Scientist: This site poses a problem of mixed chemistry: a binder has to cover hydrophobic side chains on a sheet while accommodating the charged and polar groups around them. The target is a GGDEF domain-containing protein from Bacillaceae, possibly just one domain of it.

The target sequence is: MVMADIDYFKHINDTYGHLNGDGILKQLTDVFKNLAAQITGANILICRYGGEEFIFFIEMEKNKDIQSIVTAFQDKVRKTSFYLEDTNEKIDLTLSFGVCPIENINDLTHSTGKADKCLYRSKNNGRNQISYA

The starting minibinder, 85 residues long, is: DEEEDEEILEEIVEDVIERVEDSEDPFREFLSEAGRALAREYPDDPAKQFRLFLRAVRKMMRYFSSKYGQDGVDDGNVAFPSRRR

Modelled complex:
Amino acid sequence: MVMADIDYFKHINDTYGHLNGDGILKQLTDVFKNLAAQITGANILICRYGGEEFIFFIEMEKNKDIQSIVTAFQDKVRKTSFYLEDTNEKIDLTLSFGVCPIENINDLTHSTGKADKCLYRSKNNGRNQISYA
Amino acid sequence: DEEEDEEILEEIVEDVIERVEDSEDPFREFLSEAGRALAREYPDDPAKQFRLFLRAVRKMMRYFSSKYGQDGVDDGNVAFPSRRR
Repeated sequence: MVMADIDYFKHINDTYGHLNGDGILKQLTDVFKNLAAQITGANILICRYGGEEFIFFIEMEKNKDIQSIVTAFQDKVRKTSFYLEDTNEKIDLTLSFGVCPIENINDLTHSTGKADKCLYRSKNNGRNQISYA
Repeated sequence: DEEEDEEILEEIVEDVIERVEDSEDPFREFLSEAGRALAREYPDDPAKQFRLFLRAVRKMMRYFSSKYGQDGVDDGNVAFPSRRR
């Protein structure tokens, strides 16, 4: 399980308005969809939770590691140009990530809580980074 | 068998959606309840539990997208209202 959050998304909404924030979310979702389709050896399901949070459920083949997958998402977003709807001005985004294996499907609250703590740690350590449980 | 697993999965998804769709956080509640239901149904097969769990989440997302007319939203989007807006 991976939890992700857009760094400084409240600032984007405050500065550029919610229409532009929604446009950024749509562009980000397209980036996620395209990269998930490129990655082999894993089944990746990405769910939007709340305004700017995402949950990734990742089933991997044994020769894949979670770090390579999550780093690929971090790098792709970091290297992608995003555009404001009204002015077509370019902005850059980063994500912060928290990663926790799902040990027991009957207790997802535990895994979610650990991933959320890791995400919080990523944000507190300067954002644009990945923390592992 | 795959066809029997699909019937069981459909029943689990329908039952859990019915129980949680009026809750404050239907998405989070669905995850918890579906995980417990699959663990109960397939107690000795954790790999099958997870595989069917991913399919359950996809079915839930399609159900709410279809029912509430929130089409045009891409992979991984949730149709349920969130408290975190």

How do they meet?

Colleague: All the structures and binding effects here are computed predictions, not laboratory measurements. Binder helices 2 and 3 cover target L45, C47, Y49, I55 and F57 and reach the target loop around I105. Farther along the binder, a loop and a short strand lie beside the sheet.

Scientist: Each candidate builds on the running best, initially the starting design. What does G35→I/L54→K do?

Colleague: It scores far below the start. Binder G35 in helix 2 grazes target I105 and N106, and L54 in helix 3 rests on target F57, but the candidate has no reliable pose. Crowding at 35 or a buried charge at 54 could be responsible.

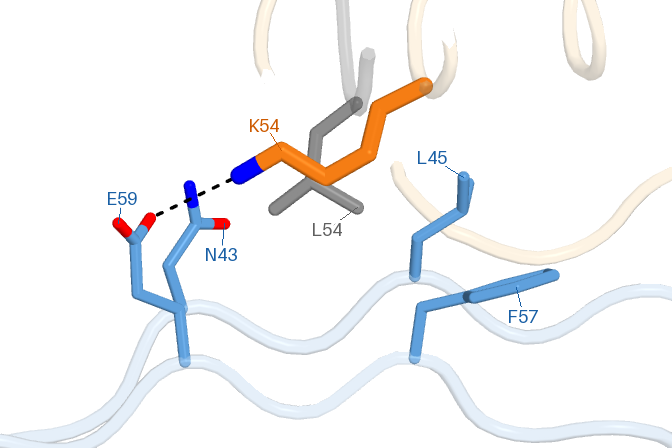
Binder L54→K is shown with target N43, L45, F57 and E59, with the old side chain gray, the new one orange and target residues blue. Each close-up shows one of several predicted models, with close polar atoms joined by dashes; the description keeps to bonds found in a majority of the models.

Scientist: And D25→F/F50→M?

Colleague: That is predicted to impair binding. Binder loop residue D25 hydrogen-bonds to target Y49, whereas phenylalanine finds no lasting partner. In helix 3, methionine at 50 keeps target I102 but trades E59 for I105. The pose moves too, so the cause is hard to assign.

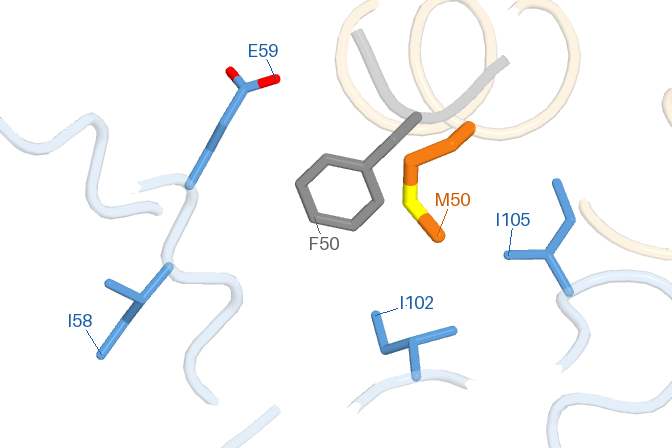
Binder F50→M is shown with target I58, E59, I102 and I105.

Scientist: How does F27→Y/V78→Y fare?

Colleague: It scores below the start. Binder F27 in helix 2 nestles against target C47, Y49 and I55; tyrosine only skims C47 and Y49, and binder D25 loses its hydrogen bond. The hydroxyl may suit this largely nonpolar patch poorly. On the binder strand, Y78 makes no consistent contact.

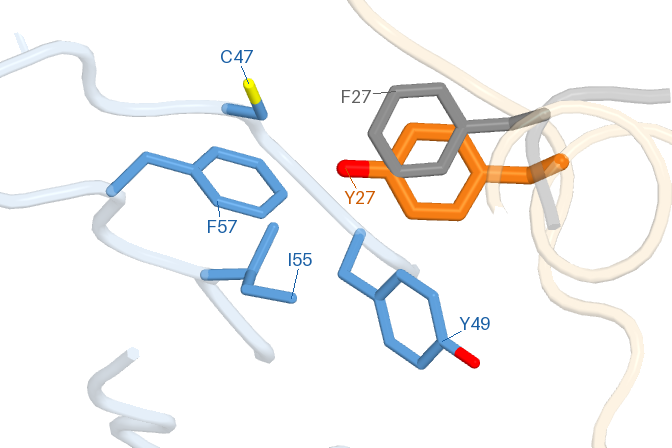
Binder F27→Y appears beside target C47, Y49, I55 and F57.

Scientist: What about G35→H/F50→L?

Colleague: It is predicted to be strongly deleterious. No dependable pose emerges, so there are no new contacts to read. Both larger residues at binder 35 accompany this result, suggesting little room beside target I105 and N106, though neither comes alone.

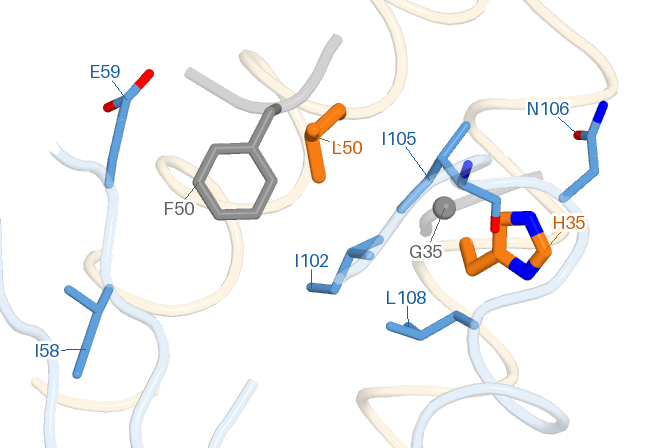
Binder G35→H/F50→L is drawn with target I58, E59, I102, I105, N106 and L108.

Scientist: And A39→R/M61→Q?

Colleague: The pair scores below the start. In binder helix 2, arginine keeps alanine's contact with target N106 and adds hydrogen bonds to N104 and N106. In helix 3, glutamine meets target C47 as methionine does. Placing a polar amide there may cost more than those bonds return.

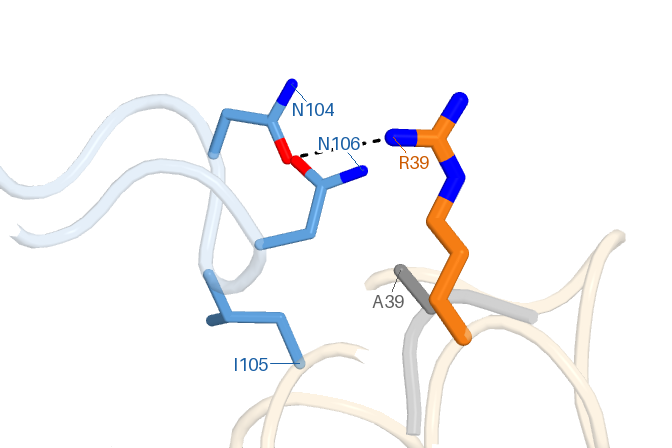
Binder A39→R is shown near target N104, I105 and N106.

Scientist: What happens with S32→A/N77→Y?

Colleague: It is predicted to improve binding and becomes the running best. Binder 32, in helix 2, brushes target T109 either way. On the strand, N77 only grazes target T29 and I46, while tyrosine lies against T29, I46, R48 and F54. The ring's broader surface is a plausible explanation, but alanine may also help by favoring the helix.

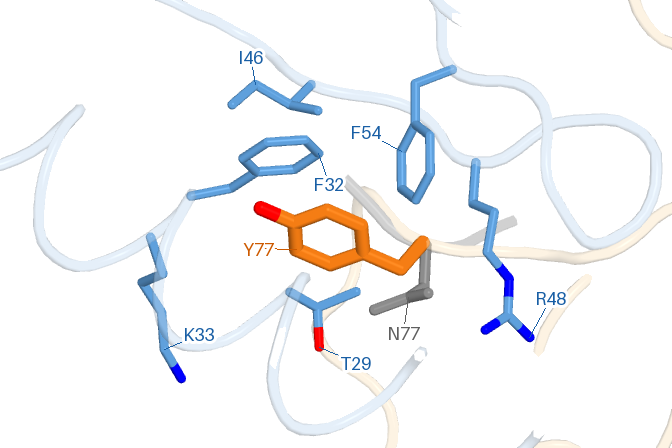
Binder N77→Y appears among target T29, F32, K33, I46, R48 and F54.

Scientist: With those carried forward, what does A47→S do?

Colleague: It is predicted to be neutral and is not kept. In binder helix 3, alanine has no regular target partner and serine just reaches target E59, so the position looks peripheral. Binder Y77 loses target R48 at no evident cost.

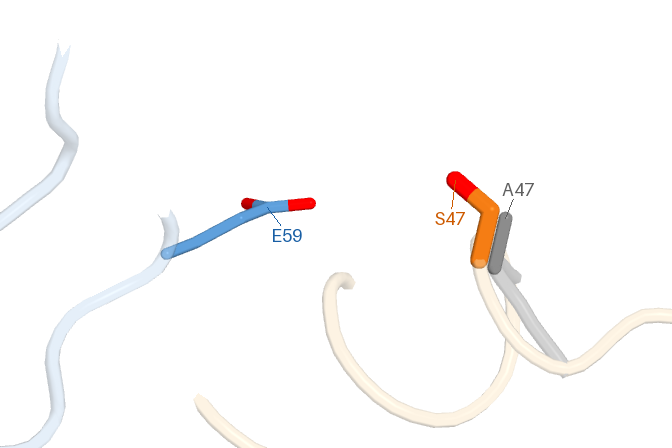
Binder A47→S is shown with target E59.

Scientist: How about R36→Y/F50→H?

Colleague: That scores below the running best. Binder R36 in helix 2 leans on target N106, which tyrosine only brushes. Histidine at 50, like methionine, touches target I102 and I105 but leaves E59. Either loss could matter.

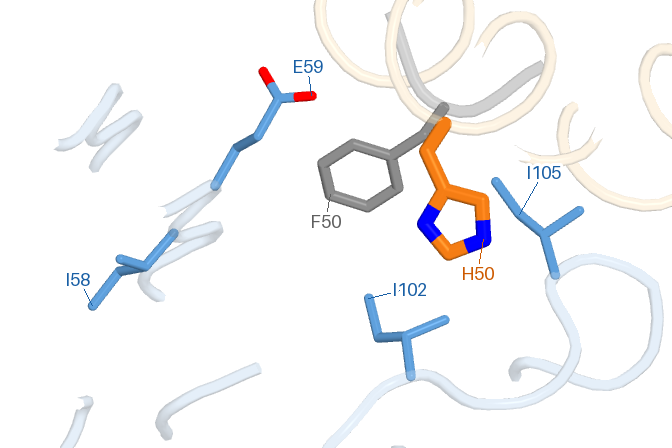
Binder F50→H is drawn beside target I58, E59, I102 and I105.

Scientist: And F27→E/F50→Q?

Colleague: Binding is predicted to be greatly impaired. Binder E27 merely skims target C47 and R48, and Q50 holds no stable contact. The pose changes, and binder R28 loses its salt bridge to target D116. Polar replacements probably cannot supply the hydrophobic cover of the two rings.

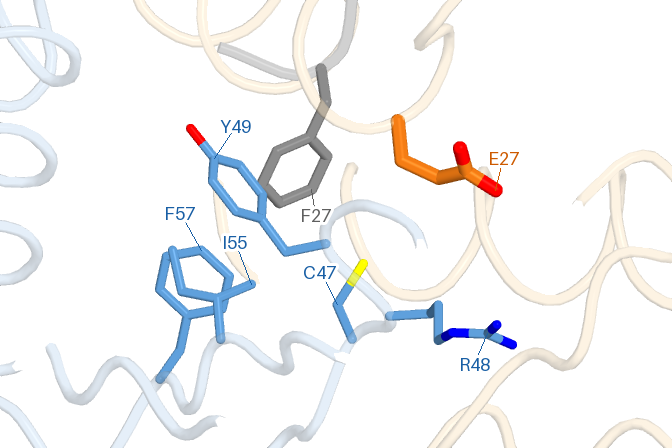
Binder F27→E appears with target C47, R48, Y49, I55 and F57.

Scientist: What does V78→T do alone?

Colleague: It scores about level with the running best, so valine stays. On the binder strand, valine lightly touches target R48 and Y49, and threonine only R48, in a shifted pose. A similarly shaped side chain seems tolerable where so little is engaged.

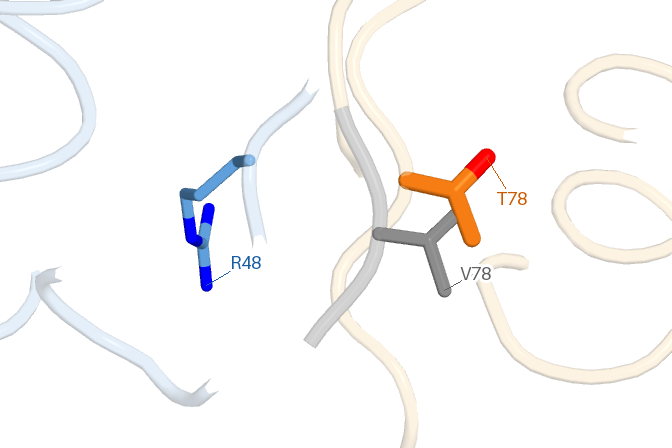
Binder V78→T is shown beside target R48.

Scientist: What about D25→G/L54→P?

Colleague: It scores far below the running best. Glycine removes the hydrogen bond to target Y49, and proline gives up leucine's contact with target F57, just grazing L45 as the binder moves. Proline lacks a backbone amide hydrogen, so it may also disrupt helix 3.

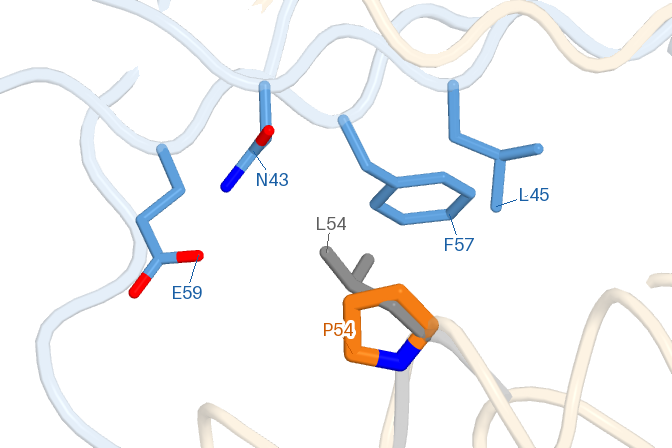
Binder L54→P is drawn with target N43, L45, F57 and E59.

Scientist: And Q49→F/F50→Y, both in helix 3?

Colleague: Together they are predicted to be highly deleterious. Binder 49 still meets target I105, while Y50 keeps target I102 but loses E59. Binder F53 and R36 also part from target I105 and N106, respectively. Added bulk may keep the helices from seating against this loop.

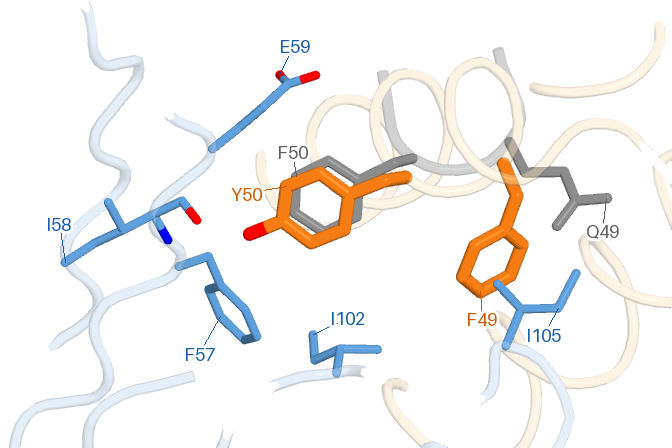
Binder Q49→F/F50→Y appears with target F57, I58, E59, I102 and I105.

Scientist: How does Y77→K/A79→L fare on the strand?

Colleague: It is predicted to impair binding. Lysine trades the ring's close fit for glancing contacts between target A36 and I46. In the altered pose, leucine gains contact with target L45 and a backbone hydrogen bond to I46, apparently too little to compensate.

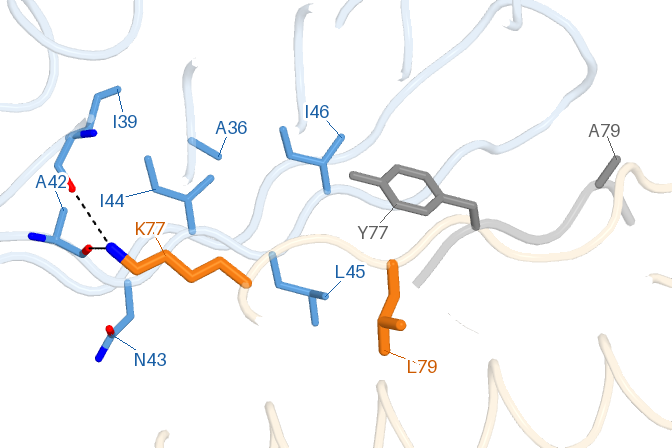
Binder Y77→K/A79→L is shown with target A36, I39 and A42 through I46, the old binder overlaid on the new pose.

Scientist: And V78→A?

Colleague: The prediction is neutral, and the running best stands. Alanine brushes target R48 and Y49 just as valine does. Like the threonine result, this suggests that binder side chain 78 contributes little in this arrangement.

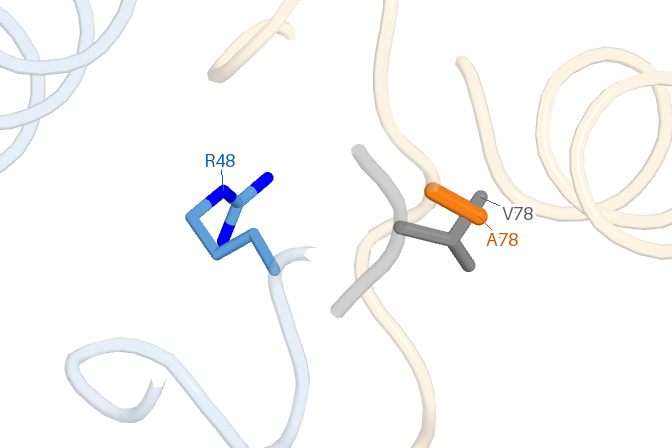
Binder V78→A is drawn next to target R48.

Scientist: What does R58→V/P81→L do?

Colleague: It scores above the running best and replaces it. In helix 3, valine keeps arginine's contact with target L45, and leucine on the strand now joins it, where proline has no steady partner. The pose shifts: binder R28 and D74 form salt bridges to target E53 and R48, respectively, and binder G76 pairs its backbone with target G50, while binder Y77 leaves target T29 and R48. Nonpolar cover for L45 and a strand freed of proline could both help.

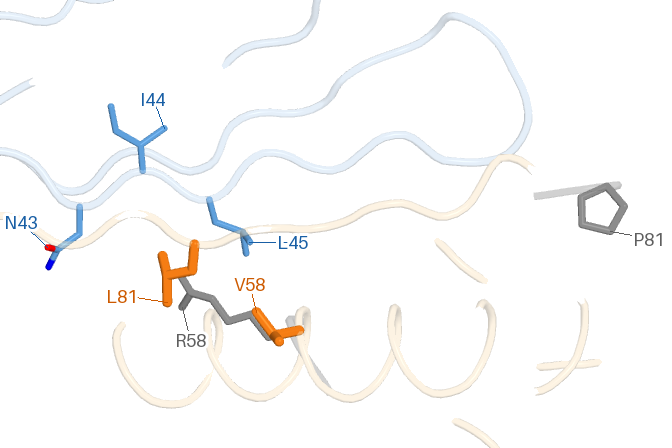
Binder R58→V/P81→L appears with target N43, I44 and L45.

Scientist: On that background, what about R85→I?

Colleague: It is predicted to be beneficial and is carried forward. At the binder's tip, arginine grazes target T40, G41 and E61, while isoleucine grazes N43. Binder V78 gains target T29, but binder F80 and S82 lose some interactions. These contacts do not clearly explain the gain.

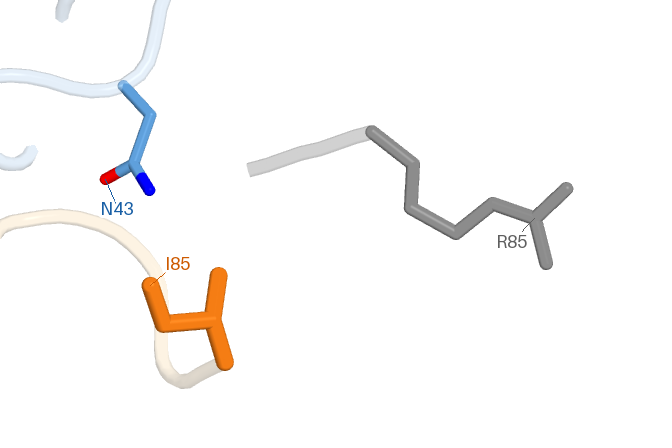
Binder R85→I is shown with target N43, the old binder overlaid on the new pose.

Scientist: And A79→V/I85→R?

Colleague: That scores far below the running best. Valine skims target L45 and I46 as alanine does, and the restored arginine just reaches target E61. Binder V78, however, loses its packing and backbone hydrogen bond with target R48. The drop seems larger than reversal at 85 would explain, so valine at 79 may unsettle the strand.

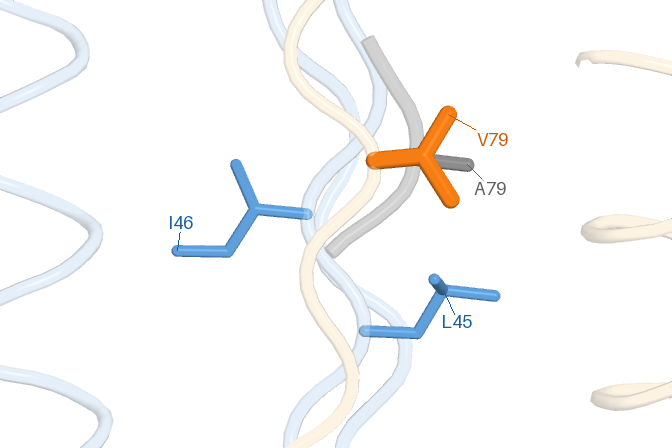
Binder A79→V is drawn beside target L45 and I46.

Scientist: How does V57→I/V78→T compare?

Colleague: It is predicted to be deleterious. In helix 3, isoleucine keeps target L45 and adds F57. Threonine retains the backbone bond to target R48 but loses valine's packing against T29 and R48. Though neutral earlier, V78→T may matter now that valine is engaged; crowding by isoleucine is also possible.

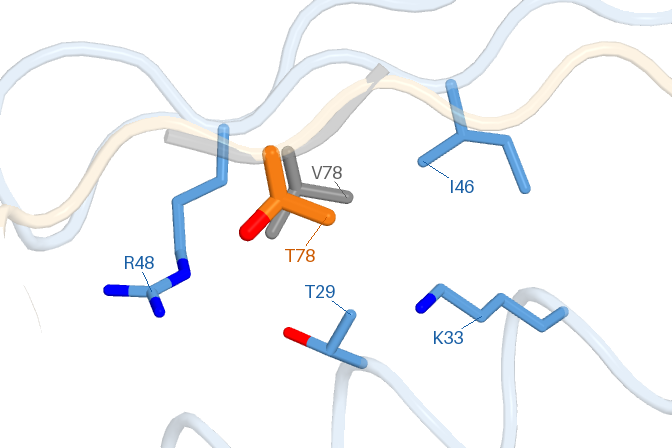
Binder V78→T appears with target T29, K33, I46 and R48.

Scientist: What about F80→S/R84→K?

Colleague: It scores below the running best. Binder F80 rests on target K33 and pairs its backbone with I46; serine instead meets target A36 and A37 and pairs with I44. Binder V78 likewise switches from target R48 to I46, so the strand slips by two residues. Binder K84 only brushes target E61. The ring may help hold the register, though its effect is not isolated.

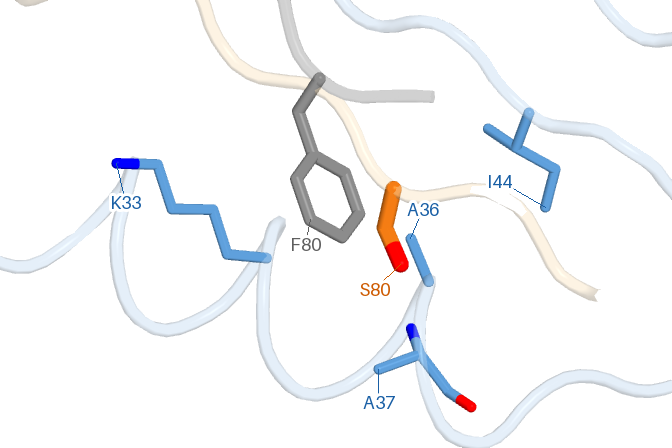
Binder F80→S is shown with target K33, A36, A37 and I44, the old binder overlaid on the new pose.

Scientist: Which design is best overall?

Colleague: The one carrying S32→A/R58→V/N77→Y/P81→L/R85→I, which scores far above the start and has a confidently predicted interface.

Its sequence is: DEEEDEEILEEIVEDVIERVEDSEDPFREFLAEAGRALAREYPDDPAKQFRLFLRAVVKMMRYFSSKYGQDGVDDGYVAFLSRRI

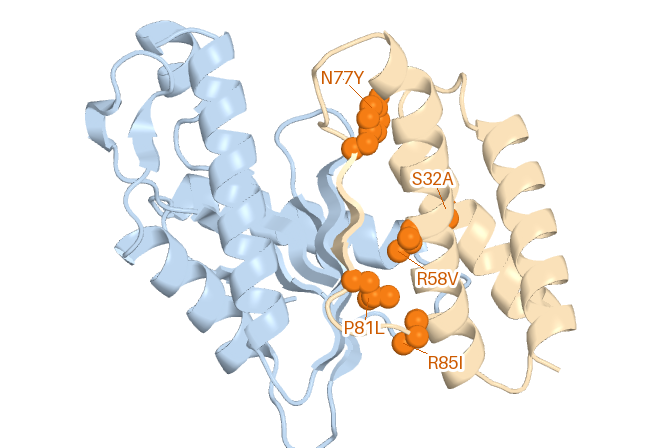
The whole final complex shows the target in pale blue and the binder in pale orange, with side chains that differ from the start as orange spheres.

Scientist: So what does this target want from a binder?

Colleague: The predictions favor a hydrophobic helical face: binder F27 against target C47, Y49 and I55, binder L31, F53 and L54 over target F57, and binder V57 and V58, joined by L81, around target L45. At the rim, they favor keeping binder F50 beside target E59 and a positive R28 near target E53 and D116.

They also favor a binder strand that extends the target's sheet, with the backbones of binder 76, 78, 80 and 82 bonded to target G50, R48, I46 and I44. The preferred strand has aromatic residues at 77 and 80, valine at 78 and a small residue at 79.

On the binder, they argue against bulk at 35, polar groups at 27, charge or proline at 54, and replacing F50. Those warnings all come from paired substitutions, so each is an inference about its position.